The target is a family 25 carbohydrate-binding module domain-containing protein from Bacillota, possibly just one domain of it: MYHHGWSDSQKGVHVKSLSPDGKDITIIYNGLLDKSGASQVFLHAGFGDPANWRIVDDYRMQRTPEGWKKTLNMEDSTLTFCFRDAANNWDNNNGYNWTYKIT

The starting design is an 87-residue minibinder: QSPRMQLVLQNLMTPGEAQNPANMKPLSAEEILAKHIKMGLELVGGDAEKLIKEARAFFLENVKDKKKAEELAKNVKKAIEIYLASQ

Predicted structure:
Amino acid sequence: MYHHGWSDSQKGVHVKSLSPDGKDITIIYNGLLDKSGASQVFLHAGFGDPANWRIVDDYRMQRTPEGWKKTLNMEDSTLTFCFRDAANNWDNNNGYNWTYKIT
Amino acid sequence: QSPRMQLVLQNLMTPGEAQNPANMKPLSAEEILAKHIKMGLELVGGDAEKLIKEARAFFLENVKDKKKAEELAKNVKKAIEIYLASQ
């Protein structure tokens, strides 16, 4: 495990770095959407300035025994993200979202 | 509070906060709000006063600025009342 990852265990969000430079990461989610019975979870993520997301996309996450997973390659030094299910219920960390930075 | 109620209350509090305005229209915020008012009312058996009270408590617990939390609660109360009048 590399030093760039972190966990927000209370909210059920974990970021693991798969590489020494922090650019290959896995996001694991078992938070409020999962606890509420979501059949599908999407990672809603953007790069760059947290106040002005770039390259915003929704990524279908895969259900695993550890939770919902998505592996990404970083396209900038900062990733800002939250989650939704297929029915437009959002887990956005009470509006704050989550942020992963390489540096 | 149950996970489903917590999810409803979060979406009543922040219906557009997850979305980056530069890349998405905020038009879904009203739809998210209406959807979660409906879900919340179902969870409380139609007891709108209970839903309003629980929303206010949730906002006060989760928003640092007490005045902002009270204003959010006032706005959500109004939205619930408008929703009910439209049924």
């Amino acid at each position: 495990m590399y030093h760039h990852g972190w966990s927000d265990s209370q909210k059920g969000v974990h970021v693991k770095s798969l590489s020494p430079d922090g650019k290959d990461i896995t996001i694991i989610y078992n938070g409020l959407l999962d606890k509420s019975g979501a059949s599908q979870v999407f990672l809603h993520a953007g790069f760059g300035d947290p106040a002005n997301w770039r390259i915003v996309d929704d990524y279908r996450m895969q259900r695993t025994p550890e939770g919902w997973k998505k592996t990404l390659n970083m396209e900038d030094s900062t990733l800002t993200f939250c989650f939704r299910d297929a029915a437009n219920n959002w887990d956005n960390n009470n509006g704050y979202n989550w942020t992963y930075k390489i540096t | 509070q149950s996970p489903r109620m917590q999810l409803v209350l979060q979406n009543l509090m922040t219906p557009g906060e997850a979305q980056n305005p530069a890349n998405m229209k905020p038009l879904s915020a009203e739809e998210i709000l209406a959807k979660h008012i409906k879900m919340g009312l179902e969870l409380v058996g139609g007891d709108a006063e209970k839903l309003i009270k629980e929303a206010r408590a949730f906002f006060l617990e989760n928003v640092k600025d007490k005045k902002k939390a009270e204003e959010l609660a006032k706005n959500v109360k109004k939205a619930i009342e408008i929703y009910l009048a439209s049924q």

On the target, the site combines a helical patch (Leu32, Leu33, Lys35, Ser36) with a strand around Trp90 that runs into an asparagine-rich loop (Asn92 to Asn94). The binder's first helix lies across these, hydrogen bonding to the target backbone through Gln10 and Asn11. The binder loop that follows reaches toward target Trp53, while the second and third helices add hydrogen bonds to target Ala87, Asn89 and Asn94. All structures and binding outcomes here are computed predictions, not measurements.

## Variant 1: Gln6Tyr + Asn20Thr

Binder Gln6, in the first helix, rests against target Leu32, and binder Asn20, in the loop, touches target Trp53 and Val56. The pair is predicted to weaken binding, so the starting design remains the current lead. The variant has no reliably placed complex to inspect. A bulky ring may fit poorly at position 6, but the loop mutation could also be responsible.

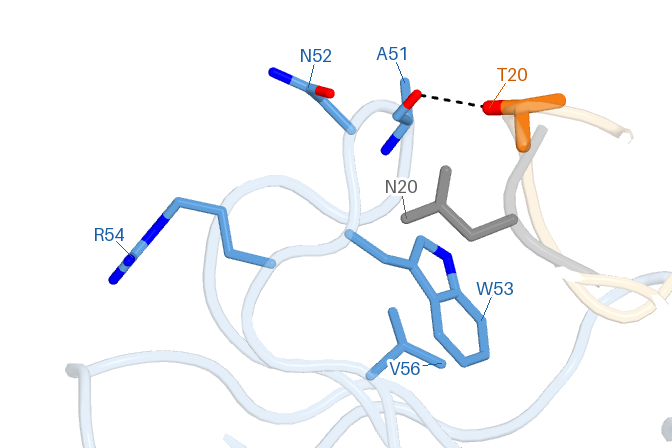
Asn20Thr near target Trp53 and Val56, with the old side chain in gray, the new one in orange and target residues in blue. Each close-up shows one of several predicted models, with close polar atoms joined by dashes; the text goes by what most predictions agree on, which may be fewer bonds.

## Variant 2: Glu17Pro

Glu17 sits in the binder loop and only grazes target Gly95. With proline there, the design is predicted to bind more tightly and becomes the current lead. Pro17 lies against target His44 and Trp90, and the backbone of binder Gly16 gains a hydrogen bond to target Asn92, although binder Gln10 loses its own. Proline probably helps by offering a compact nonpolar ring to the aromatic side chains while restricting the loop's flexibility.

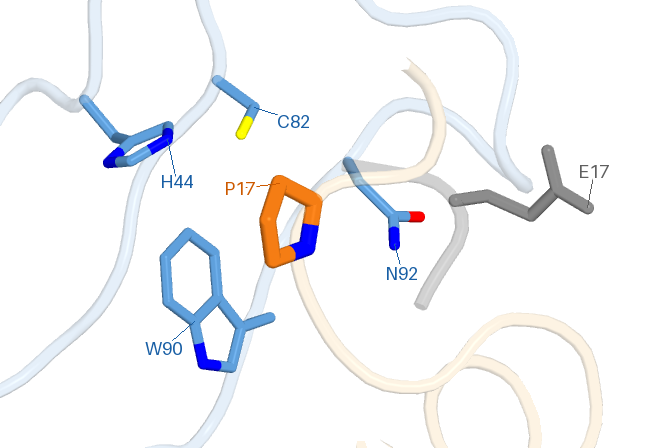
Glu17Pro with target His44, Cys82, Trp90 and Asn92, the old binder superimposed on the new pose.

## Variant 3: Asn23Asp + Ala57Lys

Binder loop residue Asn23 brushes target Val56, while Ala57 in the third helix makes no lasting contact. The calculation disfavors this combination, and it is dropped. Neither new side chain engages the target, and packing is lost between binder Gln19 and target Trp53 and between binder His36 and target Asn89. Any effect of the new charges appears to be indirect.

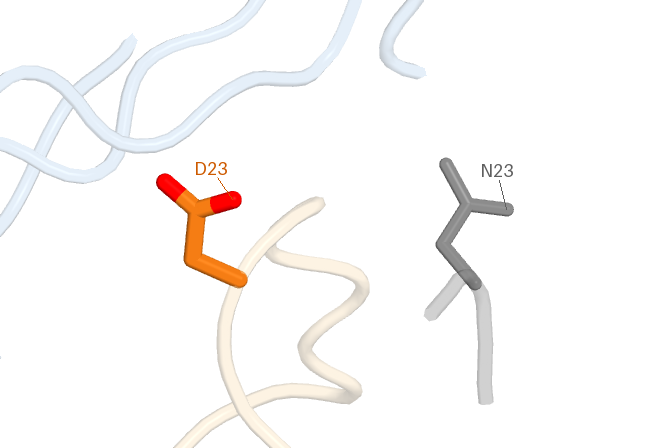
Asn23Asp, the old binder superimposed on the new pose, with no target residue near enough to draw.

## Variant 4: Arg4Met + Leu7Arg

In the binder's first helix, Arg4 leans on target Ser36, and Leu7 fits against target Leu33 and Asn89. Replacing both is expected to reduce affinity sharply, so the current lead stands. No dependable pose emerges. A likely cause is the cost of putting a charge where leucine meets a partly hydrophobic surface, though the two mutations are not separated.

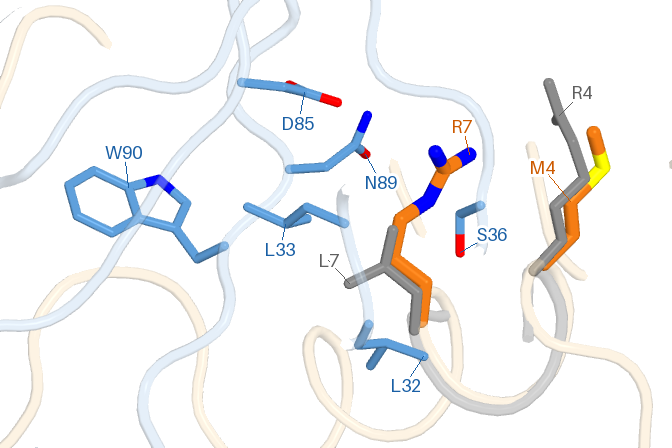
Leu7Arg and Arg4Met beside target Leu32, Leu33, Ser36 and Asn89.

## Variant 5: Val8Ala + Asn23Asp

Val8, in the binder's first helix, has no steady partner on the target, and binder Asn23 has only its glancing contact with target Val56. This variant is predicted to bind more weakly and is set aside. Asp23 now hydrogen bonds to target His44, but binder Gln19 again leaves target Trp53. Trimming Val8 might disturb the binder's own packing; in any case, a new hydrogen bond does not guarantee a gain.

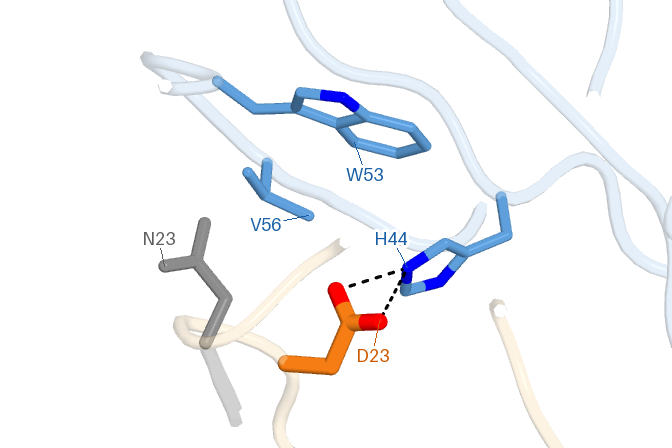
Asn23Asp with target His44, Trp53 and Val56.

## Variant 6: Met13Val + Gln19Arg

Met13 ends the binder's first helix against target Asn94, and binder loop residue Gln19 touches target Trp53. The mutations are disfavored by the calculation and are not kept. Both contacts survive, and Arg19 adds a hydrogen bond to the backbone of target Ala51. However, binder Thr14 and Asn62 lose hydrogen bonds to target Asn92 and Asn94, respectively, which may outweigh the additions.

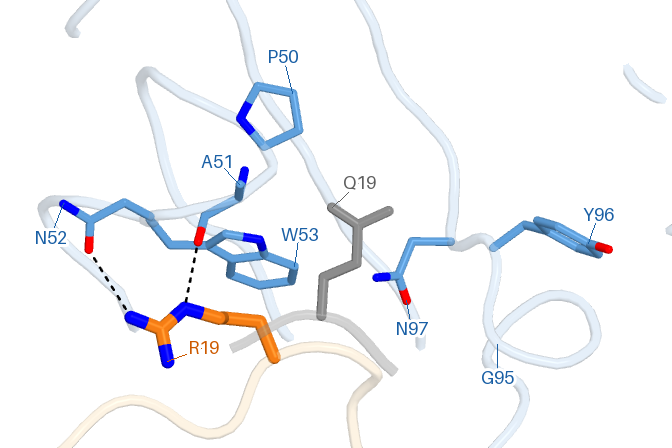
Gln19Arg among target Ala51, Trp53 and Tyr96.

## Variant 7: Leu7Gly + Ile32Trp

Binder Leu7 contacts target Leu33 and Asn89, whereas binder Ile32, in the loop, just reaches target Asn88 and Trp90. Binding is predicted to weaken greatly, leaving the current lead in place. The complex cannot be modelled with confidence. Glycine removes the leucine's packing and tends to destabilize helices, which plausibly explains the result, although the large tryptophan could also crowd the interface.

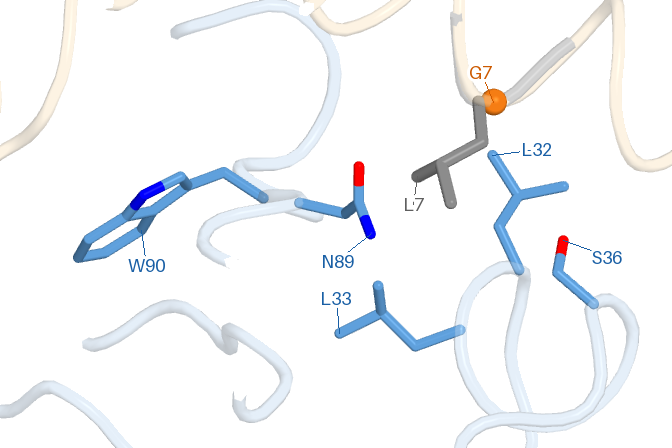
Leu7Gly near target Leu32, Leu33 and Asn89, the variant superimposed on the earlier design's pose.

## Variant 8: Leu27Pro + Met39Phe

Leu27 in the binder loop lies against target Asn88, and Met39 in the second helix skims target Asn89. Predicted affinity is essentially unchanged, and the current lead is retained. Pro27 and Phe39 make much the same contacts as their predecessors, with some gains and losses elsewhere in the binder. These positions seem to tolerate other nonpolar shapes.

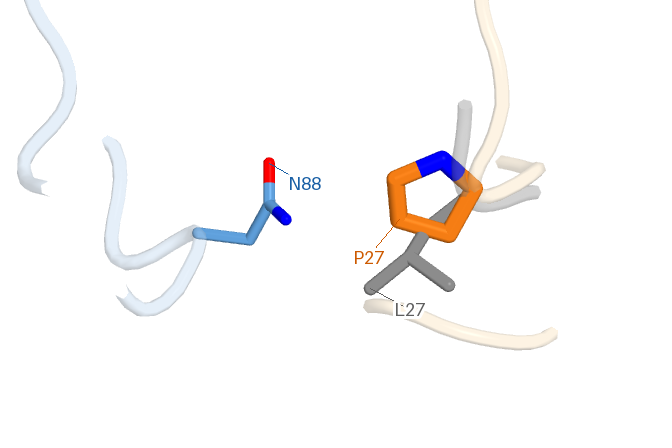
Leu27Pro next to target Asn88.

## Variant 9: Gln10Phe + Met24Ile

From the first helix, binder Gln10 hydrogen bonds to target Asp91 and the backbone of Asn93 and Asn94. Binder loop residue Met24 has marginal contact with target Asp58. The double mutation is expected to reduce affinity and is discarded. Phe10 settles against target Leu32 and Asn94, and Ile24 against target Asp57, while binder Asn62 loses its hydrogen bond to target Asn94. Phenylalanine's packing probably cannot replace glutamine's hydrogen bonds.

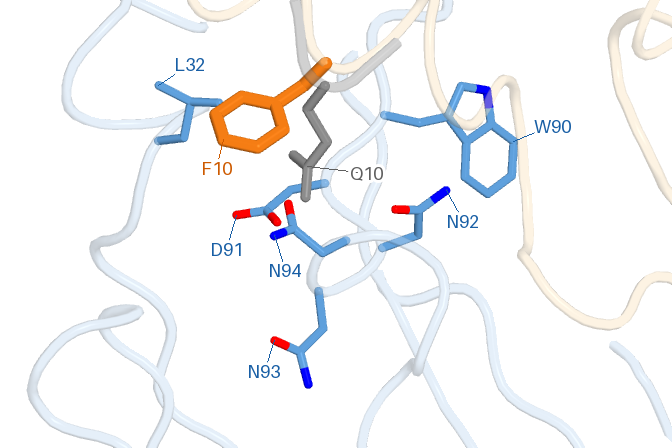
Gln10Phe with target Leu32 and the stretch from Trp90 to Asn94.

## Variant 10: Ala22Glu + Phe58His

Ala22 in the binder loop has no consistent target contact, and Phe58 in the third helix hardly meets target Asn94. The calculation favors this variant, making it the current lead. His58 hydrogen bonds to target Asn94, and the backbone of binder Asn62 bonds to target Tyr96, though binder Thr14 loses a bond to target Asn92. Glu22 finds no steady partner here. A polar ring plausibly suits the asparagine better, but neither mutation is tested alone.

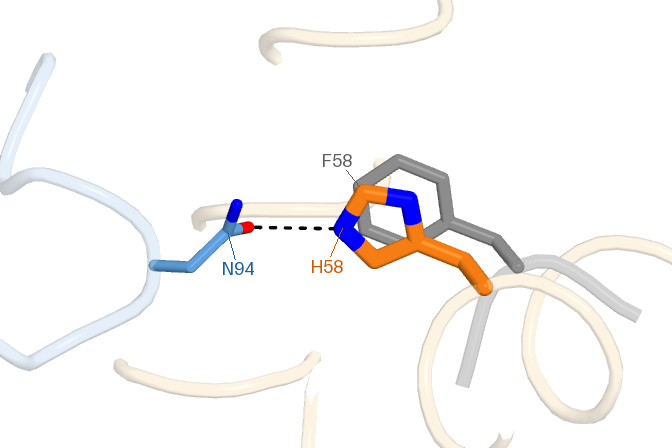
Phe58His beside target Asn94.

## Variant 11: Met5Phe + Lys35Arg

Binder Met5, in the first helix, does not engage the target, while binder Lys35, in the second, hydrogen bonds to the backbone of target Ala87. Together the mutations are predicted to strengthen binding, and both enter the current lead. Phe5 makes no stable target contact, and Arg35 gives up the hydrogen bond for a faint touch. The contacts do not explain the gain.

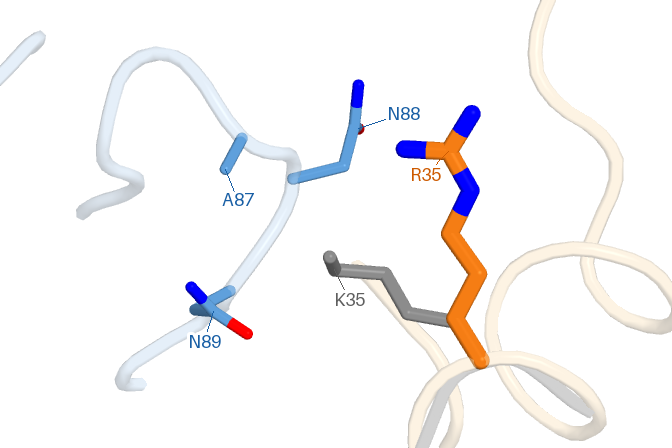
Lys35Arg near target Ala87, Asn88 and Asn89.

## Variant 12: Gln6Phe

This single mutation replaces the binder's first-helix glutamine that rests on target Leu32. The result is predicted to bind far more weakly and is not carried forward. Phe6 still touches target Leu32, so the contacts offer no clear cause. Taken with the earlier tyrosine variant, it suggests that aromatic rings suit position 6 poorly, even beside a hydrophobic partner.

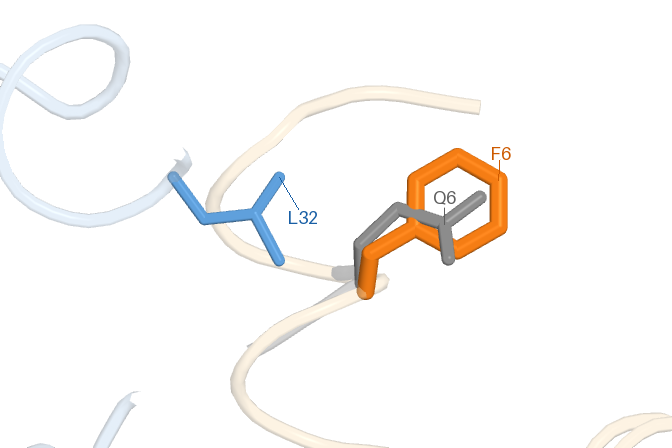
Gln6Phe next to target Leu32.

## Variant 13: Gln1Leu

Gln1, at the binder's amino terminus, has no persistent contact with the target. Leucine is expected to leave affinity about the same, so the current lead keeps its glutamine. Leu1 is equally uninvolved, as seems reasonable for a chain end outside the interface.

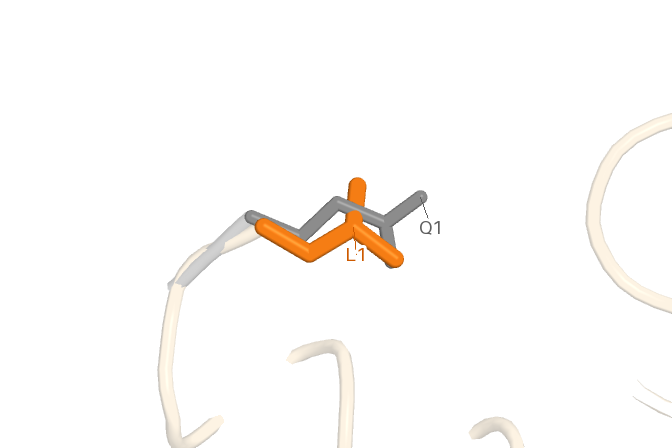
Gln1Leu, with no target residue close enough to show.

## Variant 14: Pro17Met + Arg35Lys

Binder Pro17 sits against target His44 and Trp90, and binder Arg35, here reverted to lysine, grazes target Ala87. The calculation strongly disfavors the pair, and the current lead holds. Lys35 recovers its hydrogen bond, but Met17 lies against target Asn92 and Gly95 instead of the aromatic residues. The binder shifts, and its Gly16 loses the backbone bond to target Asn92. This suggests that proline helps position the loop.

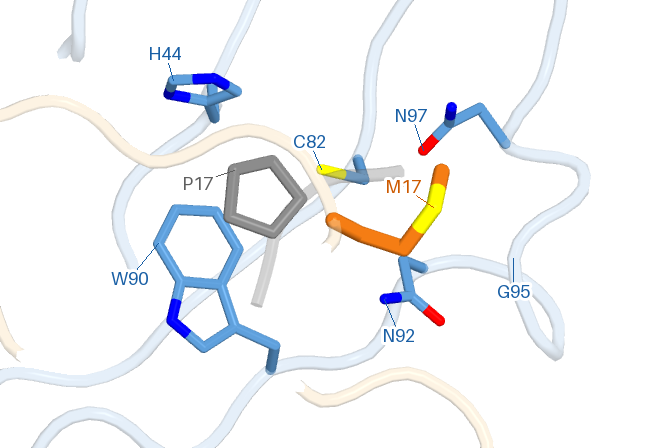
Pro17Met with target His44, Trp90, Asn92 and Gly95.

## Variant 15: Pro17Leu + Arg35Lys

Now a branched side chain replaces the binder proline that meets target His44 and Trp90, alongside the same reversion near target Ala87. A large reduction in affinity is expected, and neither mutation is adopted. Lys35 bonds to target Ala87 again, but Leu17 holds no steady contact, the pose moves and the bond from binder Gly16 disappears. Hydrophobicity alone apparently cannot substitute for proline's shape.

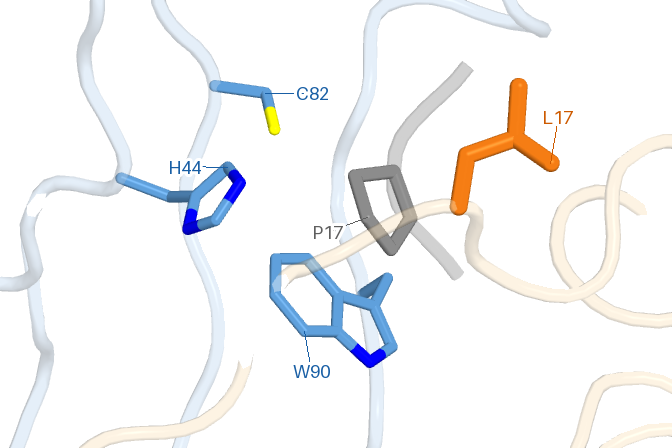
Pro17Leu near target His44, Cys82 and Trp90.

## Variant 16: Leu33Ser + Arg35Lys

Binder Leu33, in the loop before the second helix, has no regular target partner, and binder Arg35 only brushes target Ala87. This pairing is expected to enhance affinity and becomes the current lead. Ser33 stays out of the interface, while Lys35 restores the hydrogen bond to target Ala87. Binder Thr14 also regains its bond to target Asn92, though some packing against target Asn88 and Asn89 is lost. Credit cannot be divided, but lysine's presence here points to proline removal as the likely problem in the previous two variants.

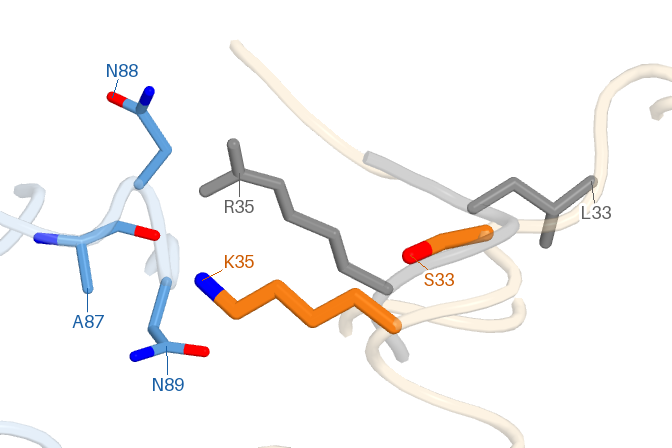
Arg35Lys and Leu33Ser with target Ala87, Asn88 and Asn89.

## Variant 17: Gln10Ser + Asn11Ile

In the binder's first helix, Gln10 hydrogen bonds to the target backbone from Asn92 to Asn94, and Asn11 does so at target Trp90. Changing both is predicted to weaken binding severely, so the current lead is unchanged. Ser10 manages a hydrogen bond to target Asn94 and Ile11 touches target Asn89, but the backbone bonds are gone. Serine is probably too short to reproduce them, and isoleucine's side chain cannot form any.

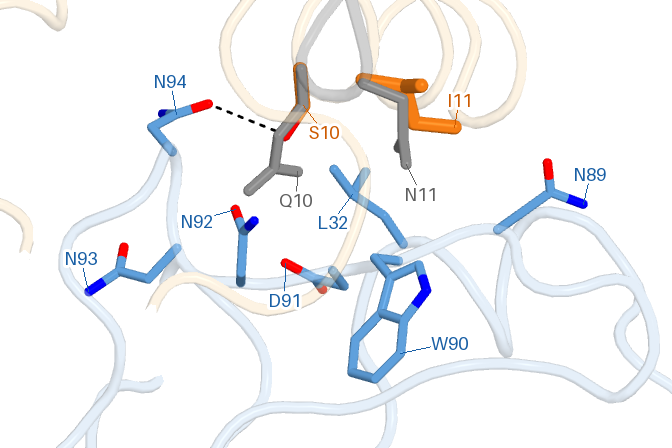
Gln10Ser and Asn11Ile with target Leu32 and the segment from Asn89 to Asn94.

## What the predictions favor

The best design overall is variant 16, which carries Met5Phe + Glu17Pro + Ala22Glu + Leu33Ser + Phe58His and is predicted to bind far more tightly than the start: QSPRFQLVLQNLMTPGPAQNPENMKPLSAEEISAKHIKMGLELVGGDAEKLIKEARAHFLENVKDKKKAEELAKNVKKAIEIYLASQ

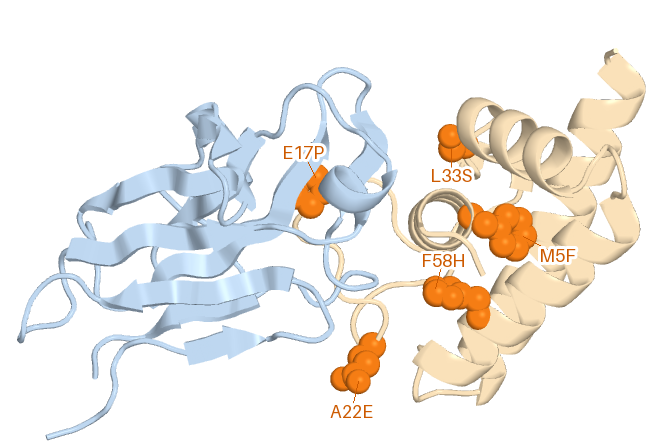
The final complex, with the target in pale blue, the binder in pale orange and side chains that differ from the start as orange spheres.

The predictions favor a binder that hydrogen bonds to the target backbone from Trp90 to Asn94 through amide side chains, here Gln10 and Asn11. Beside them, they favor an aliphatic residue such as binder Leu7 against target Leu33 and Asn89, and glutamine at binder position 6. The clearest single gain is binder Pro17, which ends up against target His44, Trp53 and Trp90, while binder Thr14 and Gly16 bond to target Asn92.

Polar side chains complete the modelled interface. Binder Lys35 and His36 bond to target Ala87 and Asn89, binder His58 and Asn62 to target Asn94, and binder Glu22, in the final pose, to target Tyr96. Their individual contributions are less certain.

The calculations argue against aromatic rings at binder position 6 and against exchanging Pro17 for a flexible hydrophobic residue. They also disfavor variants that charge or remove the Leu7 side chain, or that trade the amides at positions 10 and 11 for short or nonpolar groups, although most of this evidence comes from paired mutations.